A nanobody against a DUF7691 family protein from Planctomycetia

Our target was a DUF7691 family protein, or possibly one domain of it: MSYCHMFYGVDLDRLKAVFGSRDKRFLANVLQAQSQALRDNDDFFENIGAPGELPSSEVALGAIVAGAISHGKAAAPVYGYVLKILCEHLGEMIDGDVAAVRDHPYRSQLIASGPPLPIPCTGEDFPEIGHLSLADIPAEIQRIDAAPRRATRNFSLTLLSWLTKGVLGRQMSNEEASEDMDAYREVLKEALEQGVSIVSFRH

The starting nanobody was this: QVQLVESGGGLVQAGGSLRLSCAASGITSPFHVMAWYRQDPGKQRALVARIYVVGGARYDDSVKGRFTISRDNAKNTVHLQMNSLKPEDTAVYYCNARLLGSKEEYWGQGTQVTVSS

Predicted starting complex, target first:
């Protein structure tokens, strides 16, 4: 299974202000500017056989702007991808080489944490969404710098690791996982340099 | 609409200094990033230095320690202080600016810098 881990530099206050703004001109501008991304998102859910009762991306975006989200947790993936499109519209992706591996040993340490945004949530991690205000980035860097870099205690015997690759699927080494924490740290430093908040997506 | 106007170019002898300035008009919001590019004949424009709205600056390796970029967000202006100039610094220099989340970049008309040996 292929996953993506993406970071967007945004003005988080501006992003939050979209929710319930009822700004029809903003909505029309996003629908026009992001029309291909919205269509691609709808095509994705159709191609995976998602139930026909899920909202379209346009409906979900309209509900966000209206502050009138009535959809349940089954719509959470649609709202998650629409939020990503909003981040693309209002901000910019920050390059990062953080691996989107399902069983990442540092997974909980690589997602910017903050209060949930007001969209449907499954209680599961798909898409896993985090955000971090600009003011909180220095503390997050300190947390990453203090985090332990050893995933397992000497279970990394070369023979055992070799033997499990074909049965358990691709396993991430402690070195690869530590490199992902360094890459996340570099994303945080880049956001500081640019003076932006972060919204993160893992899917 | 939005215009960027450069000033401060000219002829200077090697070892001398110049200060380039760029002022924006037609916009009230500060740019997310402002930058200076150079262009040599027959080549693509190359980044010399850039500065983000919060003051984070980056430089091409060839100018580190000699050039300093700065900005005044209230006036939407950017400056490039060019010290210890070399003949290799001879080029047309362009001001560049962009808003956060915008694909639209703004460019000035360019200002010639000529460094004689």
């Amino acid at each position: 299974m292929s996953y993506c881990h993406m970071f967007y530099g945004v003005d988080l206050d501006r992003l939050k202000a979209v929710f319930g703004s009822r700004d029809k001109r903003f909505l029309a501008n996003v629908l026009q500017a992001q029309s291909q991304a919205l269509r691609d998102n709808d095509d994705f859910f159709e191609n995976i056989g998602a139930p026909g009762e899920l909202p379209s991306s346009e409906v979900a975006l309209g509900a966000i702007v209206a502050g009138a989200i009535s959809h349940g947790k089954a719509a959470a993936p649609v709202y998650g991808y629409v939020l990503k499109i909003l981040c693309e519209h209002l901000g910019e992706m920050i390059d990062g080489d953080v691996a989107a591996v399902r069983d990442h040993p540092y997974r909980s340490q690589l997602i910017a944490s903050g209060p949930p945004l007001p969209i449907p949530c499954t209680g599961e991690d798909f898409p896993e969404i985090g955000h971090l205000s600009l003011a909180d980035i220095p503390a997050e860097i300190q947390r990453i710098d203090a985090a332990p870099r050893r995933a397992t205690r000497n279970f990394s015997l070369t023979l055992l690791s070799w033997l499990t690759k074909g049965v358990l699927g691709r396993q991430m080494s402690n070195e690869e996982a530590s490199e992902d924490m360094d890459a996340y740290r570099e994303v945080l430093k880049e956001a500081l340099e640019q003076g932006v908040s972060i919204v993160s997506f893992r899917h | 609409q939005v215009q960027l106007v450069e000033s401060g170019g000219g002829l200077v002898q090697a070892g001398g200094s110049l200060r380039l300035s760029c002022a924006a008009s037609g916009i009230t919001s500060p740019f997310h990033v402002m930058a200076w590019y150079r262009q040599d004949p027959g080549k693509q424009r190359a980044l010399v230095a850039r500065i983000y709205v919060v003051g984070g600056a980056r430089y091409d390796d060839s100018v580190k320690g000699r050039f300093t970029i700065s900005r005044d967000n209230a006036k939407n202006t950017v400056h490039l202080q060019m010290n210890s100039l070399k003949p290799e610094d001879t080029a047309v220099y362009y001001c560049n600016a962009r808003l956060l989340g915008s694909k639209e970049e703004y460019w000035g008309q360019g200002t010639q810098v000529t460094v004689s040996s």

The site on the target had two sides. On one, a helix carrying Glu190, Glu193 and Gln194 ran into a loop at Gly195 and Val196. On the other lay Val10 in a strand, with Asp11, Gly91 and Glu92 in loops. Every structure and binding effect here was predicted by computer, and none was measured.

I number both chains sequentially, without an antibody scheme. At the start, the nanobody's His32, in CDR1, hydrogen-bonded to the target's Gln194. In CDR2, Tyr52 rested against Glu193 and Gln194, Val54 lay on Gly195, and Arg58 formed salt bridges with Glu190 and Glu193. In CDR3, Arg98 paired with Glu92, the backbone of Gly101 hydrogen-bonded to that same glutamate, and Leu100 nestled against Val10, Gly91, Glu92 and Val196. Each round made swaps in the nanobody, working from the best design so far, which I call the template.

Round one swapped Gly56 to Ser and Leu99 to Phe; predicted target binding was enhanced. Gly56 had only brushed the target's Glu193, whereas serine settled against it and hydrogen-bonded to its backbone, although Tyr52 lost its own contact there. Position 99 only grazed Glu92 before and after. A small hydroxyl side chain suits an exposed backbone, so serine was the likelier contributor, but the swaps were not separated. Both entered the template.

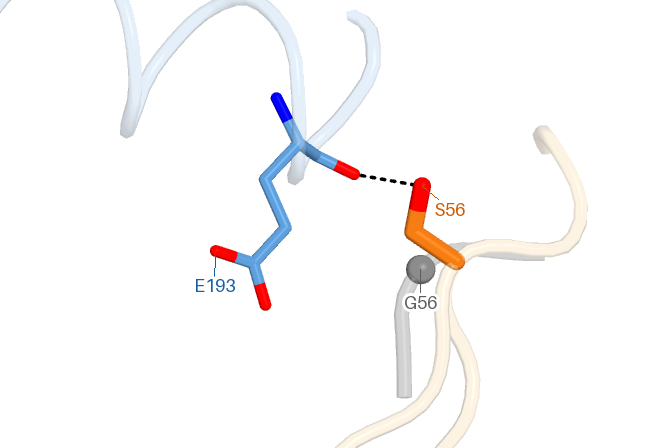
Gly56 to Ser beside the target's Glu193, with old side chains gray, new ones orange and target residues blue. The close-ups each come from a single predicted structure, whose polar contacts are dashed; only those that persist from model to model count as bonds in the text.

Looking at Tyr52 to Arg and Leu100 to Met, round two's predicted verdict was strongly unfavorable. Tyr52 had lain against the target's Gln194, and Leu100 against the patch around Val10 and Val196. The variant could not be placed reliably, so its new contacts were unknown. Trading a flat ring and a compact branch for flexible chains may have loosened both sides. The template stayed.

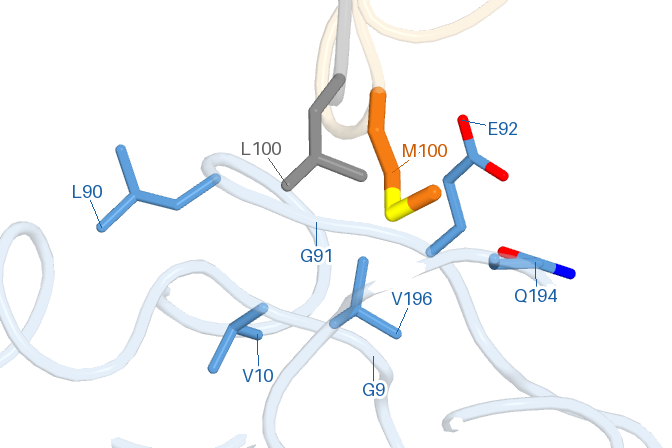
Leu100 to Met, overlaid on the earlier pose near target Val10, Gly91, Glu92 and Val196.

Round three brought Tyr52 to Ile, Ser56 to Pro, Arg98 to Tyr and Gly101 to Tyr, and my guess from the modelling is that they greatly weakened binding. No dependable pose emerged. Proline lacked the hydroxyl to bond with the target's Glu193, and tyrosine lacked the charge to pair with Glu92. Gly101, by now only skimming target residues His89 to Glu92, may also have had little room for a ring.

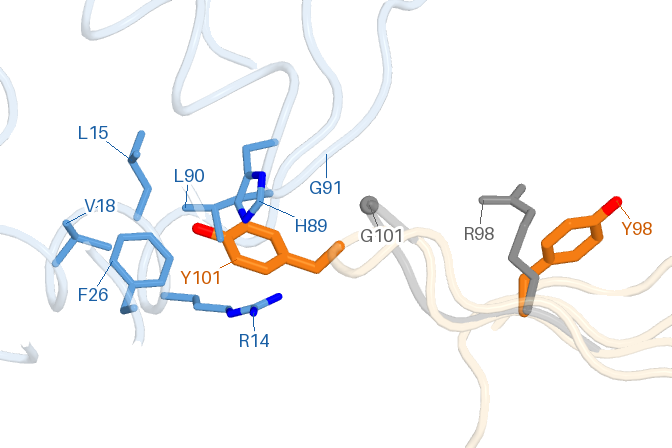
Gly101 to Tyr and Arg98 to Tyr, overlaid on the earlier pose near target Arg14, His89, Leu90 and Gly91.

Round four's variant, with Ser56 to Tyr, Arg58 to Leu, Arg98 to Ile and Leu100 to Ile, was modelled as a far weaker binder. Its position on the target was uncertain. Both arginines had formed salt bridges, and greasy replacements could offer the target's glutamates no counter-charge. That was a plausible cost, though the serine at Glu193 and the leucine at Val10 went too.

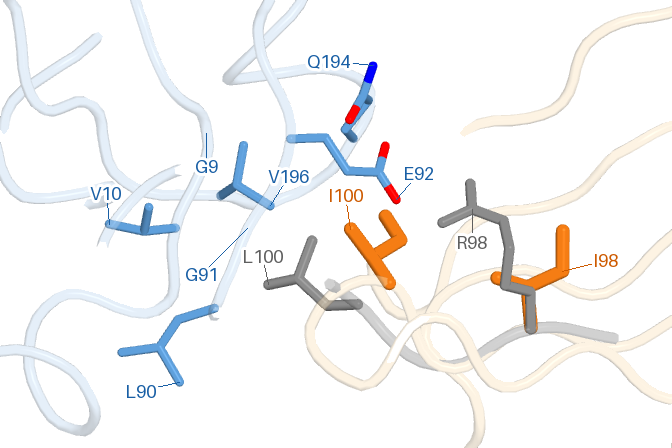
Leu100 to Ile and Arg98 to Ile, overlaid on the earlier pose near target Val10, Gly91, Glu92 and Val196.

Relative to the unchanged template, Phe99 to Val and Leu100 to His in round five sharply weakened the predicted association, leaving no trustworthy pose. Phe99 had hardly met the target, so my suspicion fell on position 100, where a polar ring replaced a hydrocarbon chain against the target's Val10 and Val196.

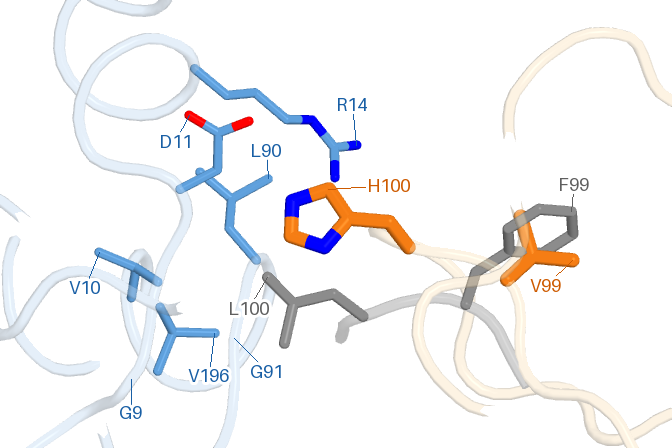
Leu100 to His and Phe99 to Val, overlaid on the earlier pose near target Val10, Gly91 and Val196.

Round six swapped His32 to Phe, Val53 to Thr, Val54 to Lys and Leu100 to Phe; predicted binding was greatly diminished. Val53 had been peripheral, but His32 had leaned on the target's Gln194 and Val54 on Gly195. Glycine exposes the backbone to close packing, which a long, charged lysine might do poorly. With no settled pose, I could not apportion the loss.

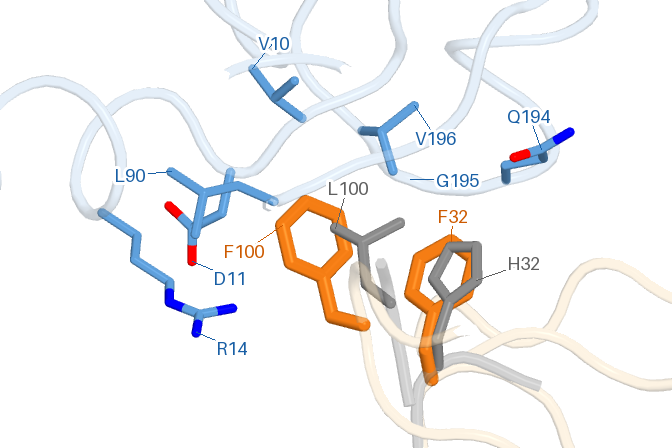
Leu100 to Phe and His32 to Phe, overlaid on the earlier pose near target Val10, Gln194, Gly195 and Val196.

For Leu100 to Phe and Gly101 to Asn in round seven, the computed verdict was heavily unfavorable, and the placement was unreliable. Phenylalanine kept position 100 hydrophobic but made it broader and more rigid. Asparagine added a side chain where glycine had skimmed the target's Leu90 and Gly91. Either could have crowded this part of CDR3.

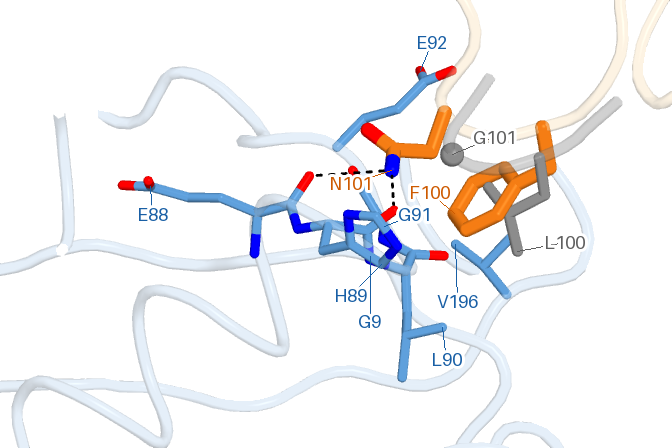
Leu100 to Phe and Gly101 to Asn near target His89, Leu90, Gly91, Glu92 and Val196.

Round eight paired Leu100 to Met with Gly101 to Arg, which I would expect from the model to weaken binding severely. An arginine near the target's Glu92 might sound attractive, but no credible pose appeared to support a salt bridge. Losing leucine's shape and glycine's backbone freedom may have outweighed any attraction.

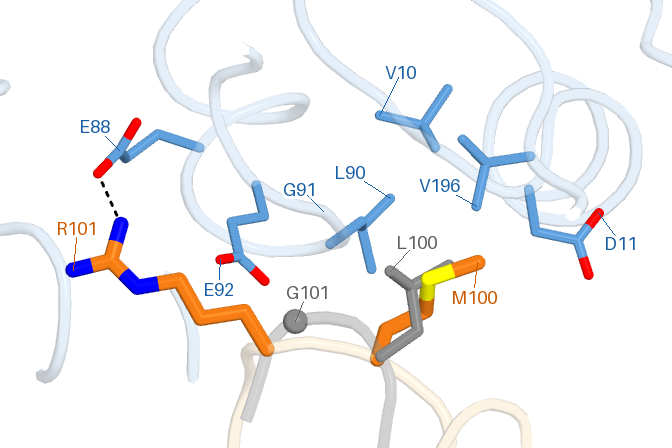
Leu100 to Met and Gly101 to Arg near target Val10, Glu88, Gly91, Glu92 and Val196.

Round nine's variant, Tyr52 to Phe with Leu100 to Met, seemed a much weaker binder in the model. These were conservative swaps, removing a hydroxyl from the ring beside the target's Gln194 and unbranching the chain beside Val10. Yet the pose became uncertain, suggesting that at least one position needed a close match.

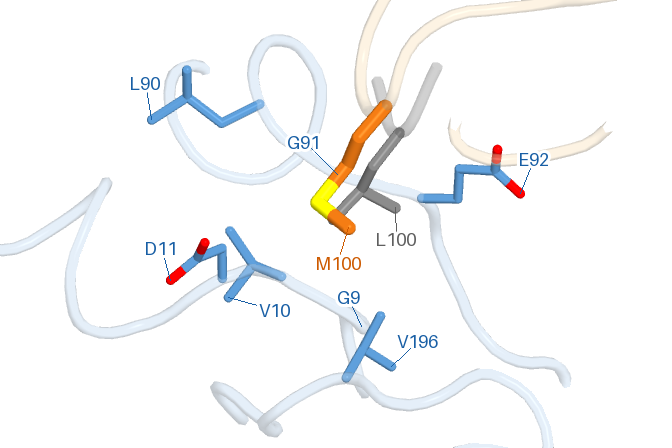
Leu100 to Met among target Val10, Asp11, Gly91, Glu92 and Val196.

Against the same template, Tyr52 to Arg and Arg98 to Ser in round ten greatly weakened the predicted association. This time Leu100 was untouched, and still no convincing pose formed. Giving up the ring on the target's Gln194, the charge beside Glu92, or both, was apparently enough.

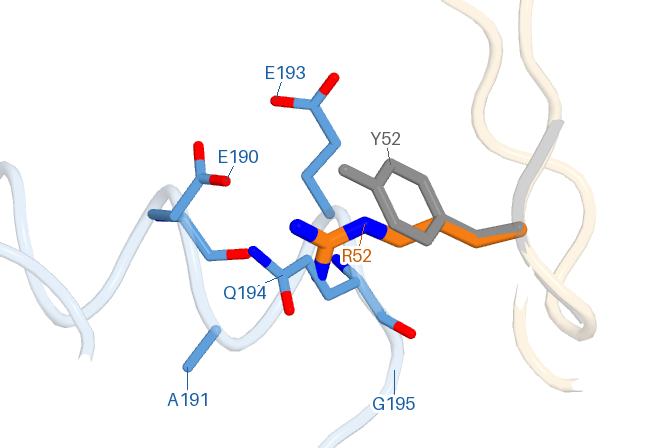
Tyr52 to Arg, overlaid on the earlier pose near target Glu190, Glu193, Gln194 and Gly195.

Round eleven swapped Val54 to Leu and Leu100 to Gly; predicted binding fell steeply, with no reliable placement. Glycine removed the whole side chain that had covered the target's Val10 and Val196, while leucine lengthened the one on Gly195. A gap on one side and excess bulk on the other were both plausible.

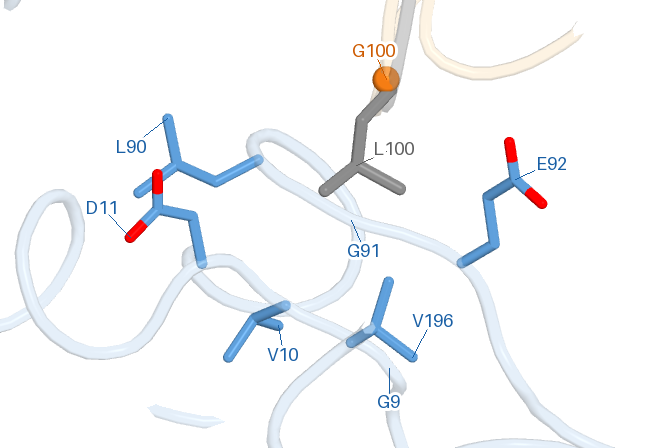
Leu100 to Gly, overlaid on the earlier pose near target Val10, Gly91, Glu92 and Val196.

Looking at Val53 to Lys, Arg98 to Lys, Ser102 to Asp and Glu105 to Gly, round twelve's predicted verdict was favorable. The contacts did not explain it. The salt bridge from position 98 to the target's Glu92 faded to a light touch, Asp102 just reached that glutamate, and Leu100 stopped packing against it. Lys53 lost valine's faint contact with Gln194, and position 105 stayed clear of the target. Extra positive charge near an acidic site, or altered loop shape, might have helped. All four swaps entered the template, in which Leu100 lay against Val10, Asp11, Gly91 and Val196.

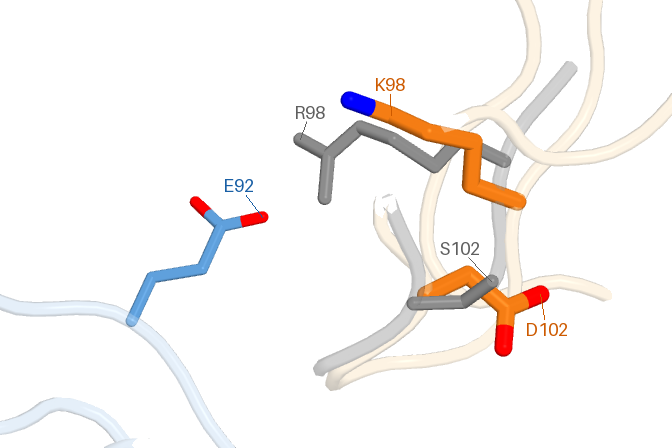
Arg98 to Lys and Ser102 to Asp beside the target's Glu92.

Round thirteen made Tyr52 to His, Val54 to Thr, Ser56 to His and Gly101 to Ser, and my reading of the prediction is that binding weakened greatly. The pose was unresolved. The CDR2 swaps altered the residues lying along the target's Glu193, Gln194 and Gly195. Threonine kept valine's shape but added polarity, and histidine may have been too bulky to reproduce serine's backbone hydrogen bond.

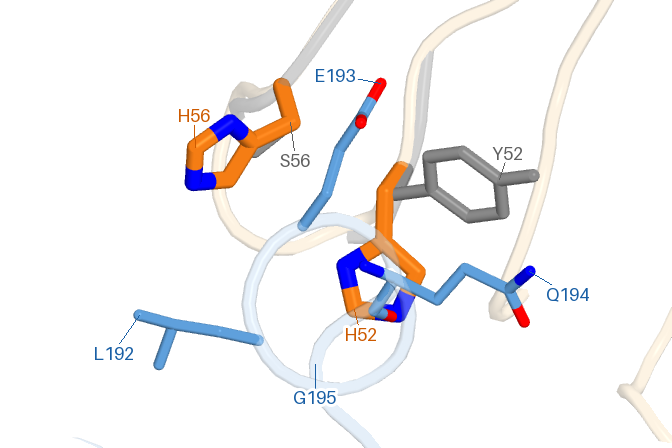
Tyr52 to His and Ser56 to His, overlaid on the earlier pose near target Glu193, Gln194 and Gly195.

Round fourteen's variant, with Pro30 to Ser, Val54 to Gly, Arg58 to Lys and Lys98 to Arg, was modelled as a far weaker binder. Here I could follow the contacts. Gly54 only brushed the target's Gly195 and its neighbours, Lys58 reached Glu190 but not Glu193, and His32 stopped packing on Gln194. Ser56 traded its earlier hydrogen bond for a backbone-to-backbone one with Glu193, and Gly55 gained one too. Position 30 remained out of contact. Arg98 regained its salt bridge to Glu92, and Leu100 its packing there, but these gains apparently could not offset the losses along the helix.

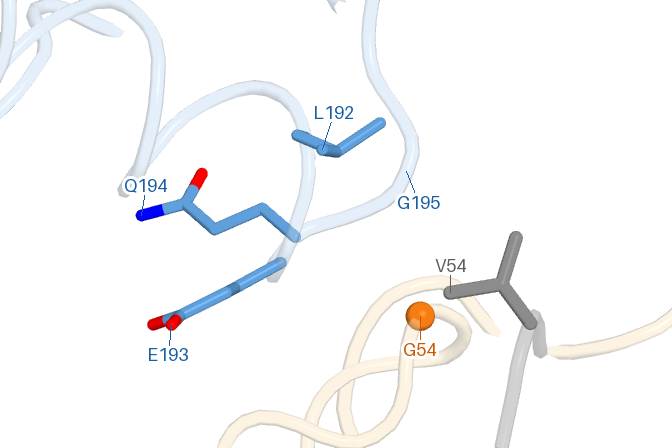
Val54 to Gly beside target Leu192, Glu193, Gln194 and Gly195.

Relative to the template, Val54 to Ile and Leu100 to Trp in round fifteen markedly weakened the predicted association. Both swaps enlarged hydrophobic side chains, one on the target's Gly195 and one beside Val10 and Val196. No secure pose resulted, hinting that fit mattered more than added greasy surface.

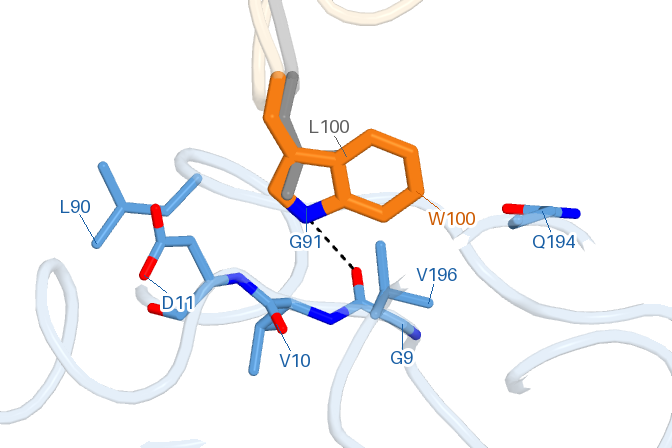
Leu100 to Trp near target Val10, Asp11, Gly91 and Val196.

Round sixteen swapped Lys53 to Thr and Val54 to Gly; predicted binding was much diminished. Position 53 had no stable contact either way. Gly54 lost valine's hold on the target's Gly195, and Ser56 lost its hydrogen bond to Glu193. I inferred that valine helped seat the neighbouring loop, although removing lysine's charge could also have mattered.

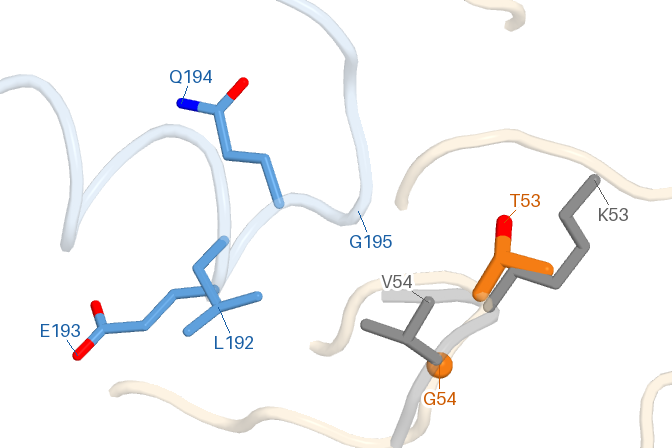
Val54 to Gly and Lys53 to Thr near target Leu192, Glu193, Gln194 and Gly195.

For Val54 to Ile, Arg58 to Ala, Leu100 to Phe and Gly101 to Leu in round seventeen, the computed verdict was strongly unfavorable. The complex could not be modelled with confidence. Alanine could not bridge to the target's Glu190 and Glu193, and the other swaps added bulk near Gly195 and Gly91, where space may have been limited.

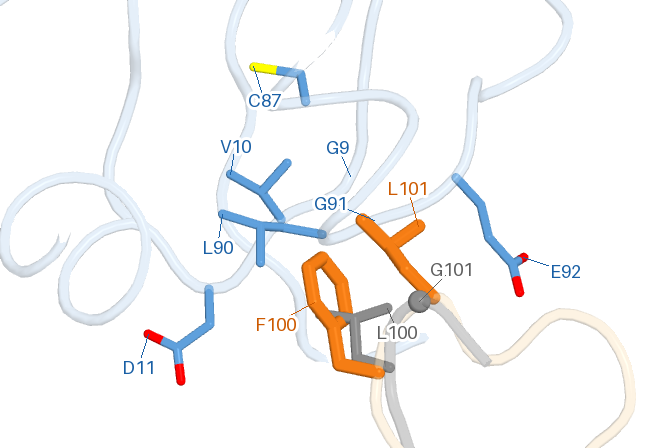
Leu100 to Phe and Gly101 to Leu, overlaid on the earlier pose near target Val10, Leu90, Gly91 and Glu92.

Round eighteen combined Tyr52 to Phe, Leu100 to Tyr, Gly101 to Asp and Asp102 to Phe, which I would expect from the model to weaken binding greatly. Again the pose was in doubt. Beyond the hydroxyl lost near the target's Gln194, CDR3 gained bulky rings and a side chain in place of its glycine, perhaps spoiling its fit around Gly91.

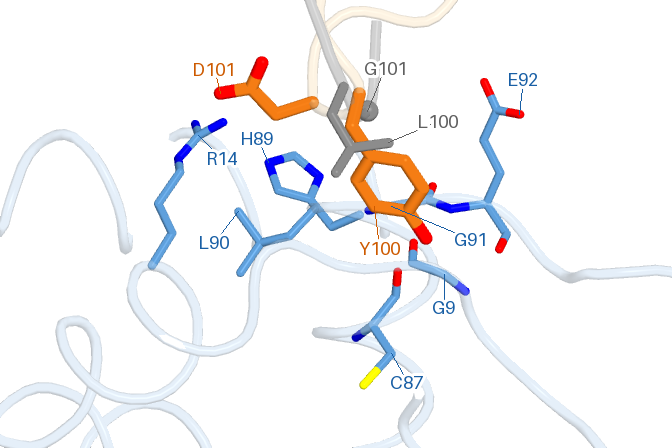
Leu100 to Tyr and Gly101 to Asp near target His89, Leu90, Gly91 and Glu92.

The best design overall was therefore the template from round twelve: QVQLVESGGGLVQAGGSLRLSCAASGITSPFHVMAWYRQDPGKQRALVARIYKVGSARYDDSVKGRFTISRDNAKNTVHLQMNSLKPEDTAVYYCNAKFLGDKEGYWGQGTQVTVSS

It carried Val53 to Lys, Gly56 to Ser, Arg98 to Lys, Leu99 to Phe, Ser102 to Asp and Glu105 to Gly. It was predicted to bind far better than the start, with moderate confidence in the modelled interface.

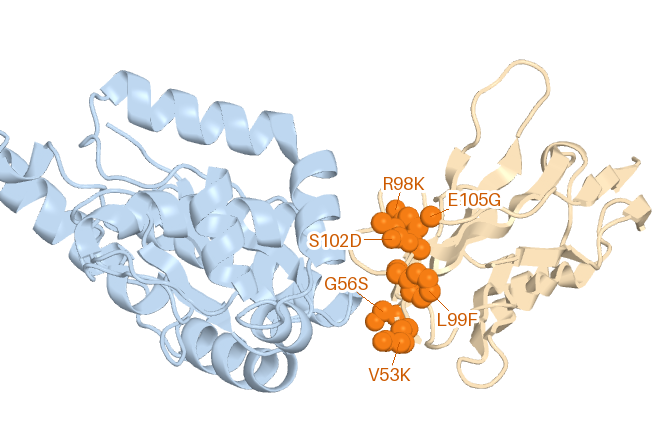
The whole final complex, with the target pale blue, the nanobody pale orange and the side chains that differ from the start as orange spheres.

So what did this target want? Along its helix, the predictions favored the nanobody's His32 and Tyr52 as rings against Gln194, a small hydroxyl at position 56 for the backbone of Glu193, and Arg58 spanning Glu190 and Glu193. They favored compact hydrophobic side chains, with Val54 on the target's Gly195 and Leu100 against Val10, Asp11, Gly91 and Val196, followed by glycine at position 101. Both leading designs kept a positive residue at position 98, though its salt bridge to Glu92 was dispensable.

The predictions argued against resizing Val54 or Leu100, making either polar, adding a side chain at position 101, or replacing Tyr52 or Arg58. Since swaps always came in groups, these preferences remained inferences, but both predicted gains came from keeping that core and changing the residues around it.